# Editing a nanobody against a DNA polymerase V subunit

The starting design was a 119-residue nanobody set against the autoproteolytic subunit of translesion DNA polymerase V from Caldimicrobium.

Target sequence: MELFLLGGITAGFPSQVEDTLFESISMEEWLIRNPASTYLVKVYGESMIEAGILPGDYVLVDRALTPRNGDIVVVRIEDEWTMKYFYRDEKGIRLKPANKRYPELIVSPEKEVEIFGVIVAVIRKYR

Starting nanobody: QVQLQESGGGLVQAGGSLRLSCAASGIPFKFNRLAWYRQTPGKQRERIAIILIVDLTAYVDSVKGRFTISRDDAKNTMYLQMNSLIPEDTAVYYCNLRESLPRGREDFWGRGTQVTVSS

Modelled complex:
């Protein structure tokens, strides 16, 4: 399904009208790079409120991406599913909450941690 | 039927190297959680190396810098490269696969391979 992307030359400057004034995009091609590895996940918790992800939102999660610093990842920690910021440096991997009440987690094989995938988009419907 | 099979264990002198392999049938390694464990007699199995996702890895301090976990998805095989071995590395080594969502959450285990490091 394609939608027109309205932008560019509609701001007040005279120009010759060309077929390039309106562009269309496929929402799927725009939002989903790897269809075979991307999942739609409904958000129930409040763990990422400070990152703008609210209960009732949907997120697109790509399982083929290696997390980069600042990415939000879907993780399972001790049998609880949640979302965390991902950071890696020479000292190791840290999973940071988007909620000041919770501590940072340092990833090690001793703790049961699994990364499901990287969040690439948030979808919130109002109607 | 899922099967995991380790190979590459044996006797090695301290300071030496070994490369363990784990071949899988009945389930792909891709998109599943992969780990190496080891066990000494009388102790619980210890998870020492893990692939968290894609090529992102983590290690316990006792093997960090000496061991490297990797995988080859085309061969459906996981590896553990063990360098600078010490007698404390003597153990039975197990490969482990845990299914990730949306599938199940079952753990699958190899039969283990003995590594013995002599001083």
């Amino acid at each position: 399904m394609e939608l027109f992307l309205l932008g560019g030359i509609t701001a007040g400057f005279p120009s010759q009208v060309e077929d390039t004034l309106f562009e269309s995009i496929s929402m799927e091609e725009w939002l989903i790079r790897n269809p075979a590895s991307t999942y739609l996940v409904k958000v129930y918790g409040e763990s990422m409120i400070e990152a703008g992800i609210l209960p009732g939102d949907y997120v697109l999660v790509d399982r083929a991406l290696t997390p980069r610093n600042g990415d939000i990842v879907v993780v399972r920690i001790e049998d609880e599913w949640t979302m965390k910021y991902f950071y890696r440096d020479e000292k190791g991997i840290r999973l940071k909450p988007a909620n000041k009440r919770y501590p940072e987690l340092i990833v090690s094989p001793e703790k049961e941690v699994e990364i499901f995938g990287v969040i690439v988009a948030v979808i919130r419907k109002y109607r | 039927q899922v099967q995991l099979q380790e190979s590459g264990g044996g006797l090695v002198q301290a300071g030496g190297s070994l490369r363990l392999s784990c071949a899988a049938s009945g389930i792909p390694f891709k998109f599943n959680r992969l780990a190496w464990y080891r066990q000494t007699p009388g102790k619980q199995r210890e998870r020492i190396a893990i692939i968290l996702i894609v090529d992102l890895t983590a290690y316990v301090d006792s093997v960090k810098g000496r061991f490297t976990i990797s995988r080859d998805d085309a061969k459906n095989t996981m590896y553990l490269q063990m360098n600078s071995l010490i007698p404390e590395d003597t153990a039975v080594y197990y490969c482990n696969l845990r299914e990730s969502l949306p599938r199940g959450r079952e753990d699958f285990w190899g039969r283990g391979t003995q590594v013995t490091v002599s001083s």

Numbering runs sequentially along each chain, without an antibody scheme. All structures and binding effects were computed, not measured.

The binder's CDR1 rested Phe31 against the target's loop at Arg63 and Ala64. In CDR2, Leu52 lay on the target's Val107 and Ile115, and Leu56 on Pro67, Phe86, Arg88 and Ile93. CDR3 reached the target's Trp81, Glu114 and Phe116, while the binder's Arg33, Arg47 and Arg98 formed salt bridges with Glu112. Each variant was built on the best design so far, called the template.

## Lysine in place of Arg33, phenylalanine in place of Leu52, arginine in place of Thr57

Carrying these edits, the binder was predicted to interact far more weakly than the template. No reliable pose emerged. Arg33 had paired with the target's Glu112, Leu52 had covered Val107 and Ile115, and Thr57 had grazed Ile93, but no single edit could be blamed.

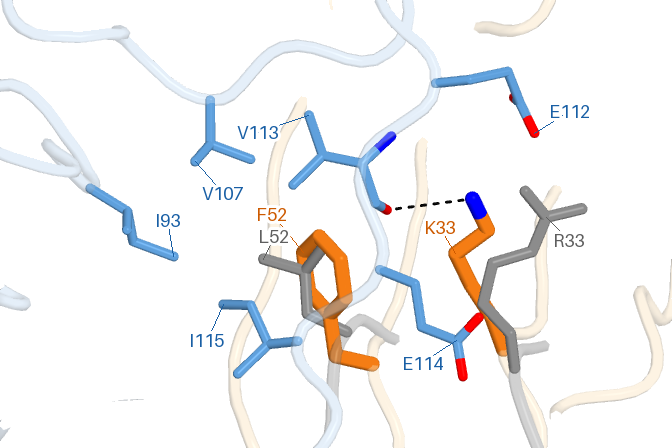
Phenylalanine in place of Leu52 and lysine in place of Arg33 near the target's Val107, Glu112 and Ile115, with old side chains gray, new ones orange and target residues blue. Throughout, dashed lines are the polar contacts of just the one model drawn; the text counts only contacts that most of the models share.

## Valine in place of Ile53, arginine in place of Leu56, aspartate in place of Tyr59

These edits were expected to lower affinity sharply, and the binder could not be placed with confidence. Ile53 and Leu56 had both packed on the target's Pro67, while Tyr59 had only skimmed Pro109. A positive charge at 56, in a largely oily patch beside the target's Arg88, was one plausible cause.

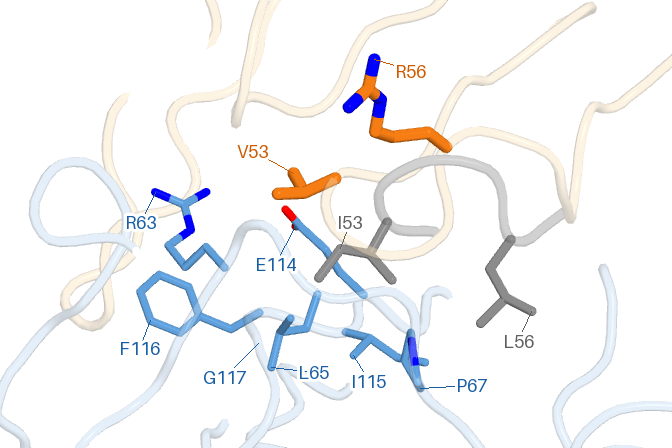
Valine in place of Ile53 and arginine in place of Leu56, with the target's Arg63, Pro67 and Ile115.

## Glutamate in place of Phe31

This edit likely left complex formation unaffected, and it was not kept. Glutamate gave up the ring's packing on the target's Ser37, Arg63 and Ala64, retained the backbone hydrogen bond to Arg63 and added a salt bridge to it. Charge pairing apparently made up for the lost packing.

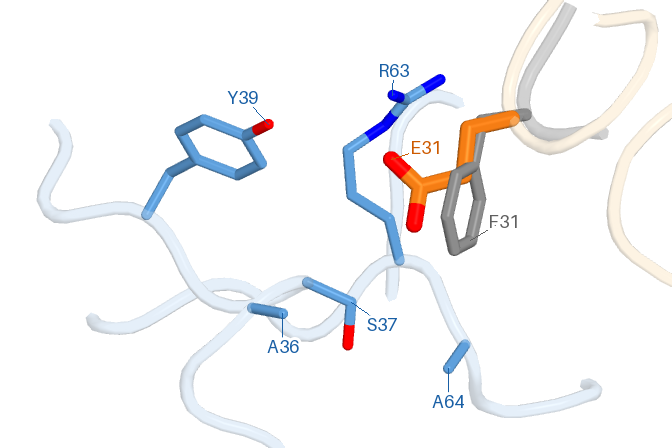
Glutamate in place of Phe31, beside the target's Ser37, Arg63 and Ala64.

## Tryptophan in place of Leu52, tyrosine in place of Arg105

Relative to the template, this pair seemed to disfavor complex formation strongly, leaving no dependable pose. Tyrosine removed a positive charge near the target's Arg76, which might have helped. Tryptophan may have been too bulky for leucine's spot on Val107 and Ile115, though the edits were not separated.

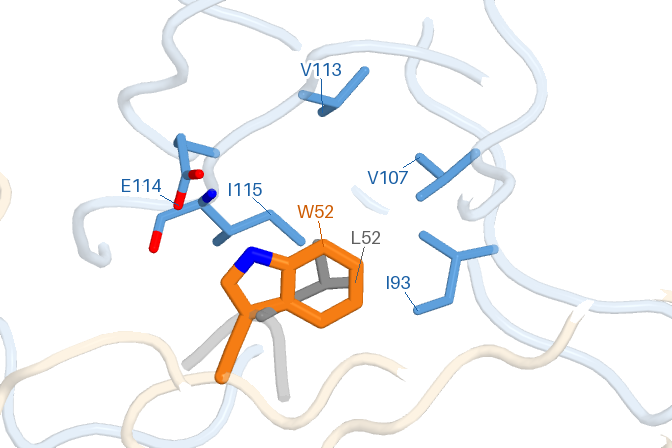
Tryptophan in place of Leu52, near the target's Val107 and Ile115.

## Isoleucine in place of Pro102

With this edit, the modelled interaction matched the template's, and proline stayed. Proline had packed on the target's Tyr39, whereas isoleucine lay on Trp81 and Phe116 and made a backbone hydrogen bond to Trp81. The binder's Leu101 lost its own packing on Trp81, suggesting that one neighbor had simply displaced another.

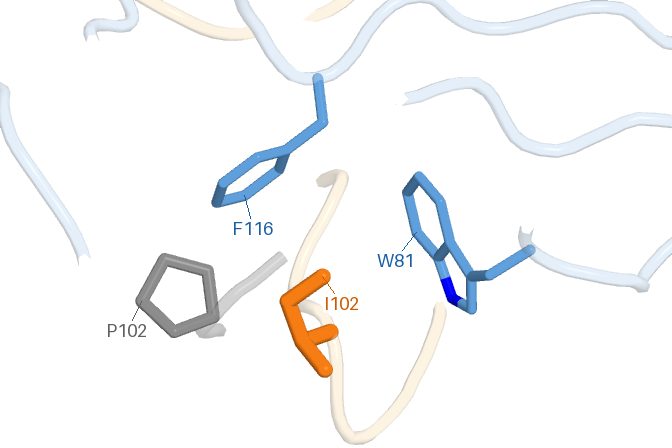
Isoleucine in place of Pro102 by the target's Trp81 and Phe116, with the old binder laid onto the new pose.

## Glutamine in place of Val54

This edit was expected to raise affinity, and the variant became the template. Valine had packed only on the target's Ala64. Glutamine kept that contact, reached Thr66 and hydrogen-bonded to the backbone of Arg63. A longer side chain with a neutral polar tip seemed to suit the loop's exposed backbone.

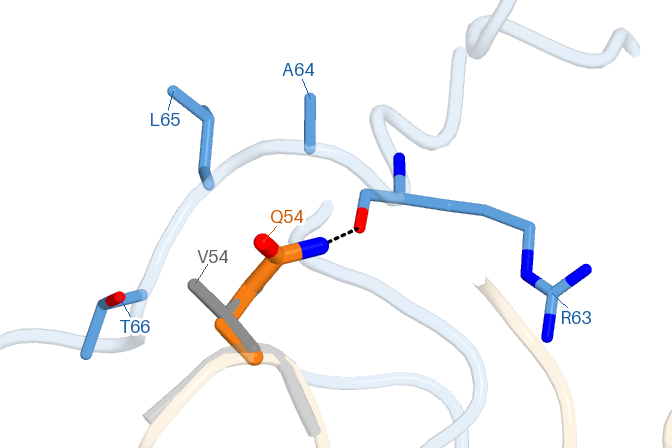
Glutamine in place of Val54, along the target's Arg63, Ala64 and Thr66.

## Glutamine in place of Leu52, phenylalanine in place of Leu56, isoleucine in place of Leu101

Together these edits likely disfavored complex formation heavily, and no trustworthy pose was found. Leu101 had only brushed the target's Trp81 and Phe116 in this template, so suspicion fell more on the others. Glutamine brought polarity to the nonpolar Val107, Val113 and Ile115, and phenylalanine may have crowded Phe86.

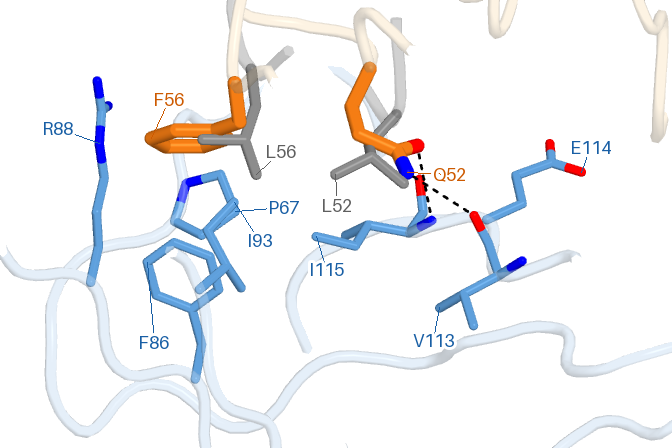
Phenylalanine in place of Leu56 and glutamine in place of Leu52, near the target's Phe86, Val113 and Ile115.

## Alanine in place of Leu52, glutamate in place of Gln54

Against the template, this pair appeared to disfavor complex formation severely, with no convincing pose. Alanine removed most of the side chain covering the target's Val107, Val113 and Ile115. Glutamate, unlike glutamine, could not donate a side-chain hydrogen bond to the backbone of Arg63. Either loss could have mattered.

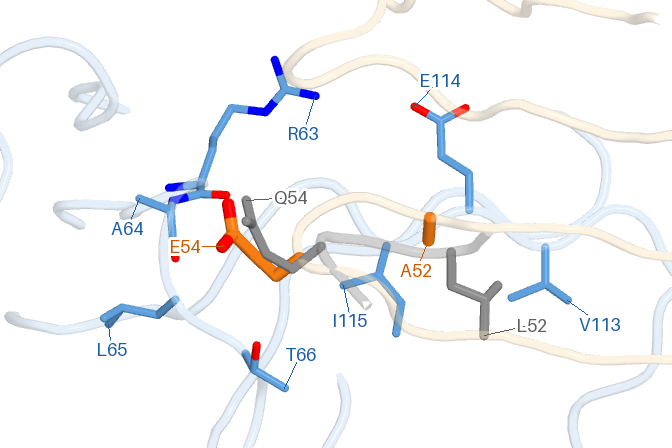
Glutamate in place of Gln54 and alanine in place of Leu52 near the target's Arg63 and Ile115, with the variant laid onto the earlier pose.

## Phenylalanine in place of Tyr59

Carrying this edit, the binder was predicted to bind about as well as the template, which was retained. Both rings merely grazed the target's Pro109, so the hydroxyl seemed dispensable. A new backbone hydrogen bond between the binder's Leu52 and the target's Ile115 brought no evident gain.

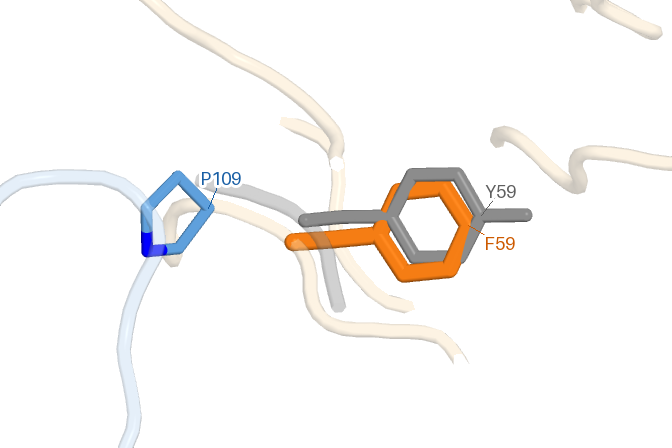
Phenylalanine in place of Tyr59, near the target's Pro109.

## Threonine in place of Arg33, valine in place of Leu56

These edits were expected to raise affinity, and both were carried forward. Threonine surrendered the salt bridge to the target's Glu112, which the binder's Arg105 took up. Valine still packed on Pro67, Phe86 and Ile93 but no longer on Arg88, and the binder's Ala58 reached Val107. Smaller side chains may have let the loops settle better, though neither edit was tested alone.

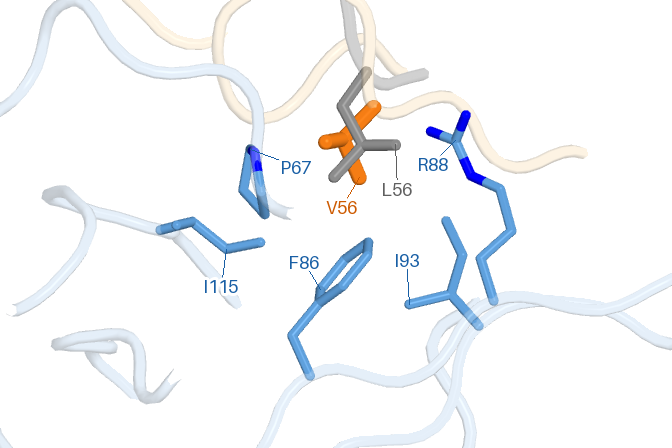
Valine in place of Leu56, among the target's Pro67, Phe86, Arg88 and Ile93.

## Leucine in place of Phe31, tyrosine in place of Leu52, threonine in place of Ser100

This combination likely favored complex formation, and it became the template. Leu31 preserved the contacts with the target's Arg63 and Ala64. Tyr52 packed on Val107 and Ile115 and hydrogen-bonded to the backbone of Val113, which leucine's side chain could not do. Thr100 kept serine's hydrogen bond to Glu114 and added packing on Trp81. The credit belonged to the set.

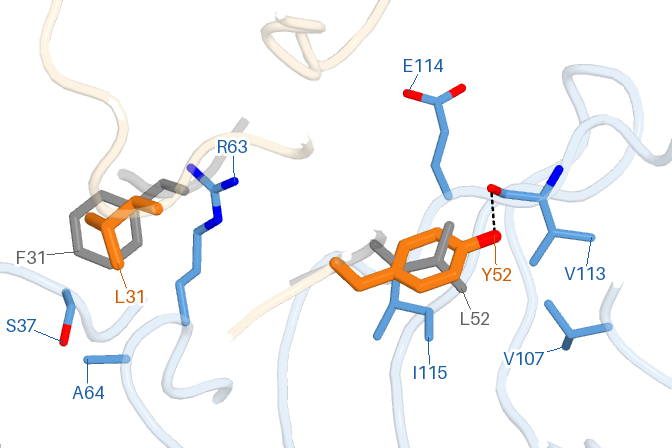
Leucine in place of Phe31 and tyrosine in place of Leu52, with the target's Arg63, Val107, Val113 and Ile115.

## Glycine in place of Ile53, serine in place of Ala58, serine in place of Gly104

Relative to the template, these edits seemed to disfavor complex formation. Gly53 lost isoleucine's packing on the target's Ala64 and Thr66, and Ser104 lost glycine's backbone hydrogen bond to Arg76. Those losses apparently outweighed a new hydrogen bond from Ser58 to the backbone of Val107.

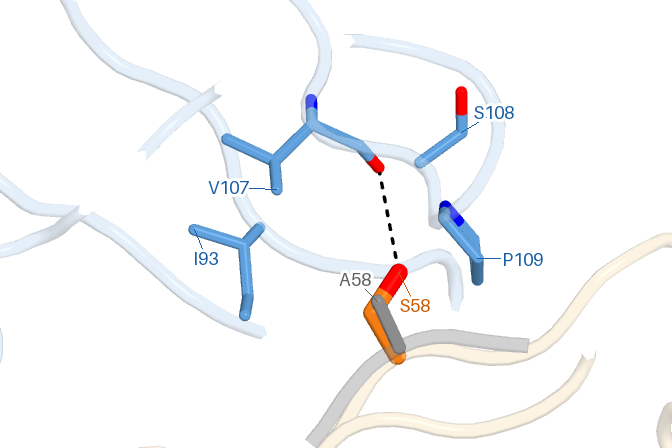
Serine in place of Ala58, near the target's Val107 and Pro109.

## Methionine in place of Pro102

With methionine, the computed interaction was on a par with the template's, so proline remained. The backbone hydrogen bond to the target's Trp81, already present in this template, survived, and packing on Trp81 and Phe116 was added. As with isoleucine, extra hydrophobic contact here bought no clear advantage.

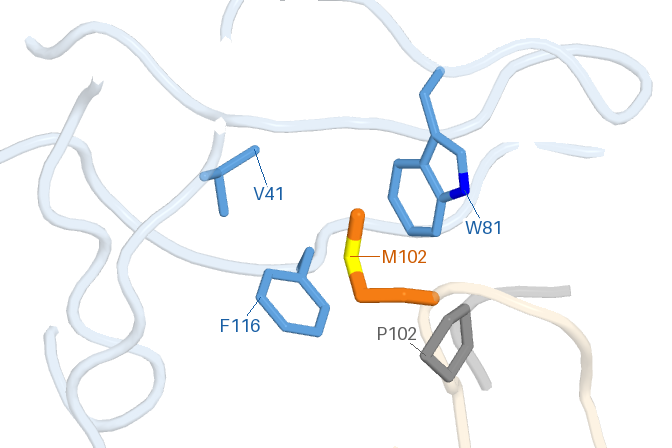
Methionine in place of Pro102, against the target's Trp81 and Phe116.

## Serine in place of Ala58

Alone, this edit was expected to leave affinity intact, and it was not adopted. Serine stayed on the target's Pro109 and traded packing on Val107 for a hydrogen bond to its backbone, while the binder's Tyr52 lost its bond to Val113. This pointed to the edits at 53 and 104 as the likelier cause of the earlier decline.

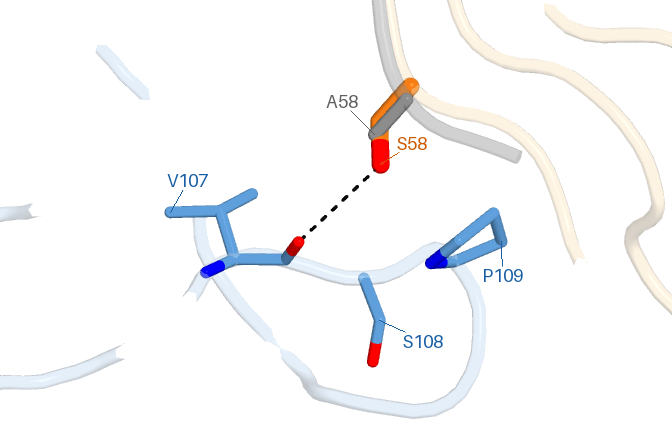
Serine in place of Ala58, beside the target's Val107, Ser108 and Pro109.

## Phenylalanine in place of Tyr52, glycine in place of Asp55, glycine in place of Leu101

These edits likely disfavored complex formation by a wide margin. Phe52 still packed on the target's Val107 and Ile115 but had no hydroxyl for Val113. The glycines lost the backbone hydrogen bonds from 55 to Arg88 and from 101 to Arg76, perhaps by loosening the loops. The binder's Leu31 also came away from Arg63 and Ala64.

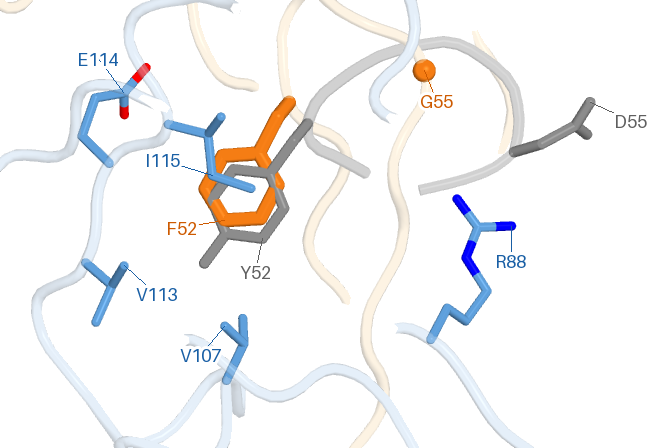
Phenylalanine in place of Tyr52 and glycine in place of Asp55, with the target's Arg88, Val107, Val113 and Ile115.

## Isoleucine in place of Ala58

Compared with the template, this edit seemed to disfavor complex formation strongly. Isoleucine touched more of the target, adding Ile93 and Ser108 to Val107 and Pro109. However, the binder's Tyr52 lost its packing on Val107, and Leu31 its packing on Arg63 and Ala64. The larger side chain probably wedged the binder out of position.

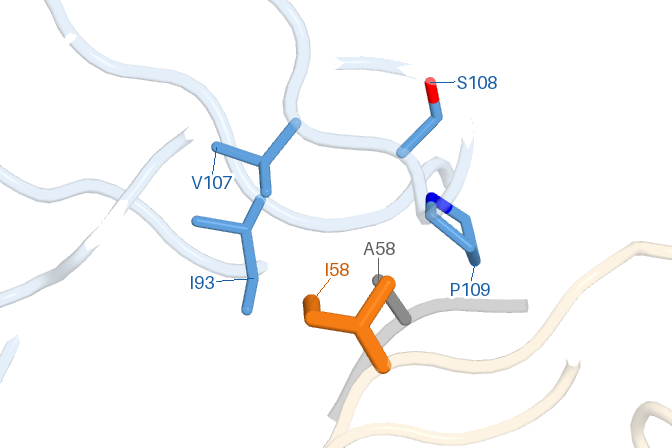
Isoleucine in place of Ala58, against the target's Ile93, Val107, Ser108 and Pro109.

## Serine in place of Leu31, aspartate in place of Tyr59, leucine in place of Arg98

Carrying these edits, the binder was predicted to interact far more weakly than the template, and it had no settled pose. Serine offered less to pack on the target's Arg63 and Ala64, and leucine could not replace Arg98's salt bridge to Glu112. Aspartate added negative charge near an already acidic loop. Their separate effects remained unknown.

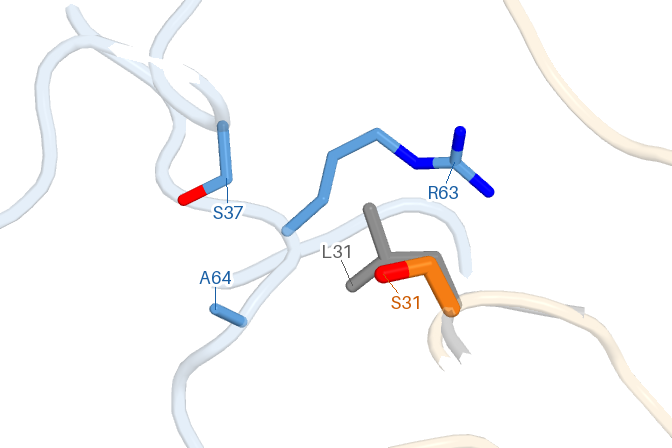
Serine in place of Leu31 near the target's Arg63 and Ala64, with the variant laid onto the earlier pose.

## What this target wants from a binder

The best design carried Leu31, Thr33, Tyr52, Gln54, Val56 and Thr100. It was predicted to bind far better than the starting design, with a confidently modelled interface.

Final nanobody: QVQLQESGGGLVQAGGSLRLSCAASGIPFKLNTLAWYRQTPGKQRERIAIIYIQDVTAYVDSVKGRFTISRDDAKNTMYLQMNSLIPEDTAVYYCNLRETLPRGREDFWGRGTQVTVSS

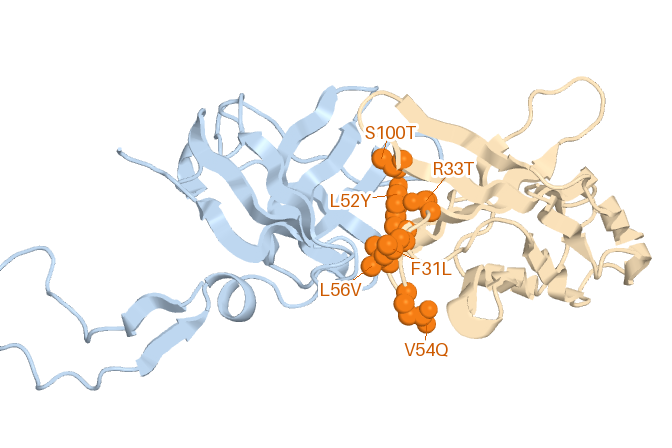
The whole final complex, with the target pale blue, the binder pale orange and side chains that differ from the start as orange spheres.

The predictions favored a CDR2 fitted closely to the target's nonpolar surface: tyrosine at 52 over Val107 and Ile115, compact valine at 56 against Phe86, and alanine or serine at 58 beside Pro109. Near the target's Arg63 loop they favored hydrophobic packing from 31 and 53, although glutamate was tolerated at 31. Glutamine at 54 was the only edit to give a predicted gain alone, even though its contacts were not evident in the final model.

The favored design also kept Arg47 on the backbone of the target's Pro109 and Lys111, Arg98 paired with Glu112, and Thr100 on Trp81 and Glu114. Backbone hydrogen bonds ran from its residue 55 to the target's Arg88, and from CDR3 to Arg76 and Trp81.

The predictions argued most directly against bulk at 58, and showed no reward for larger hydrophobic residues at 102. Less certainly, because these came in combinations, they discouraged tryptophan, phenylalanine, glutamine or alanine at 52, arginine or phenylalanine at 56, aspartate at 59, losing Arg98 or Gly104, and glycine at 53, 55 or 101.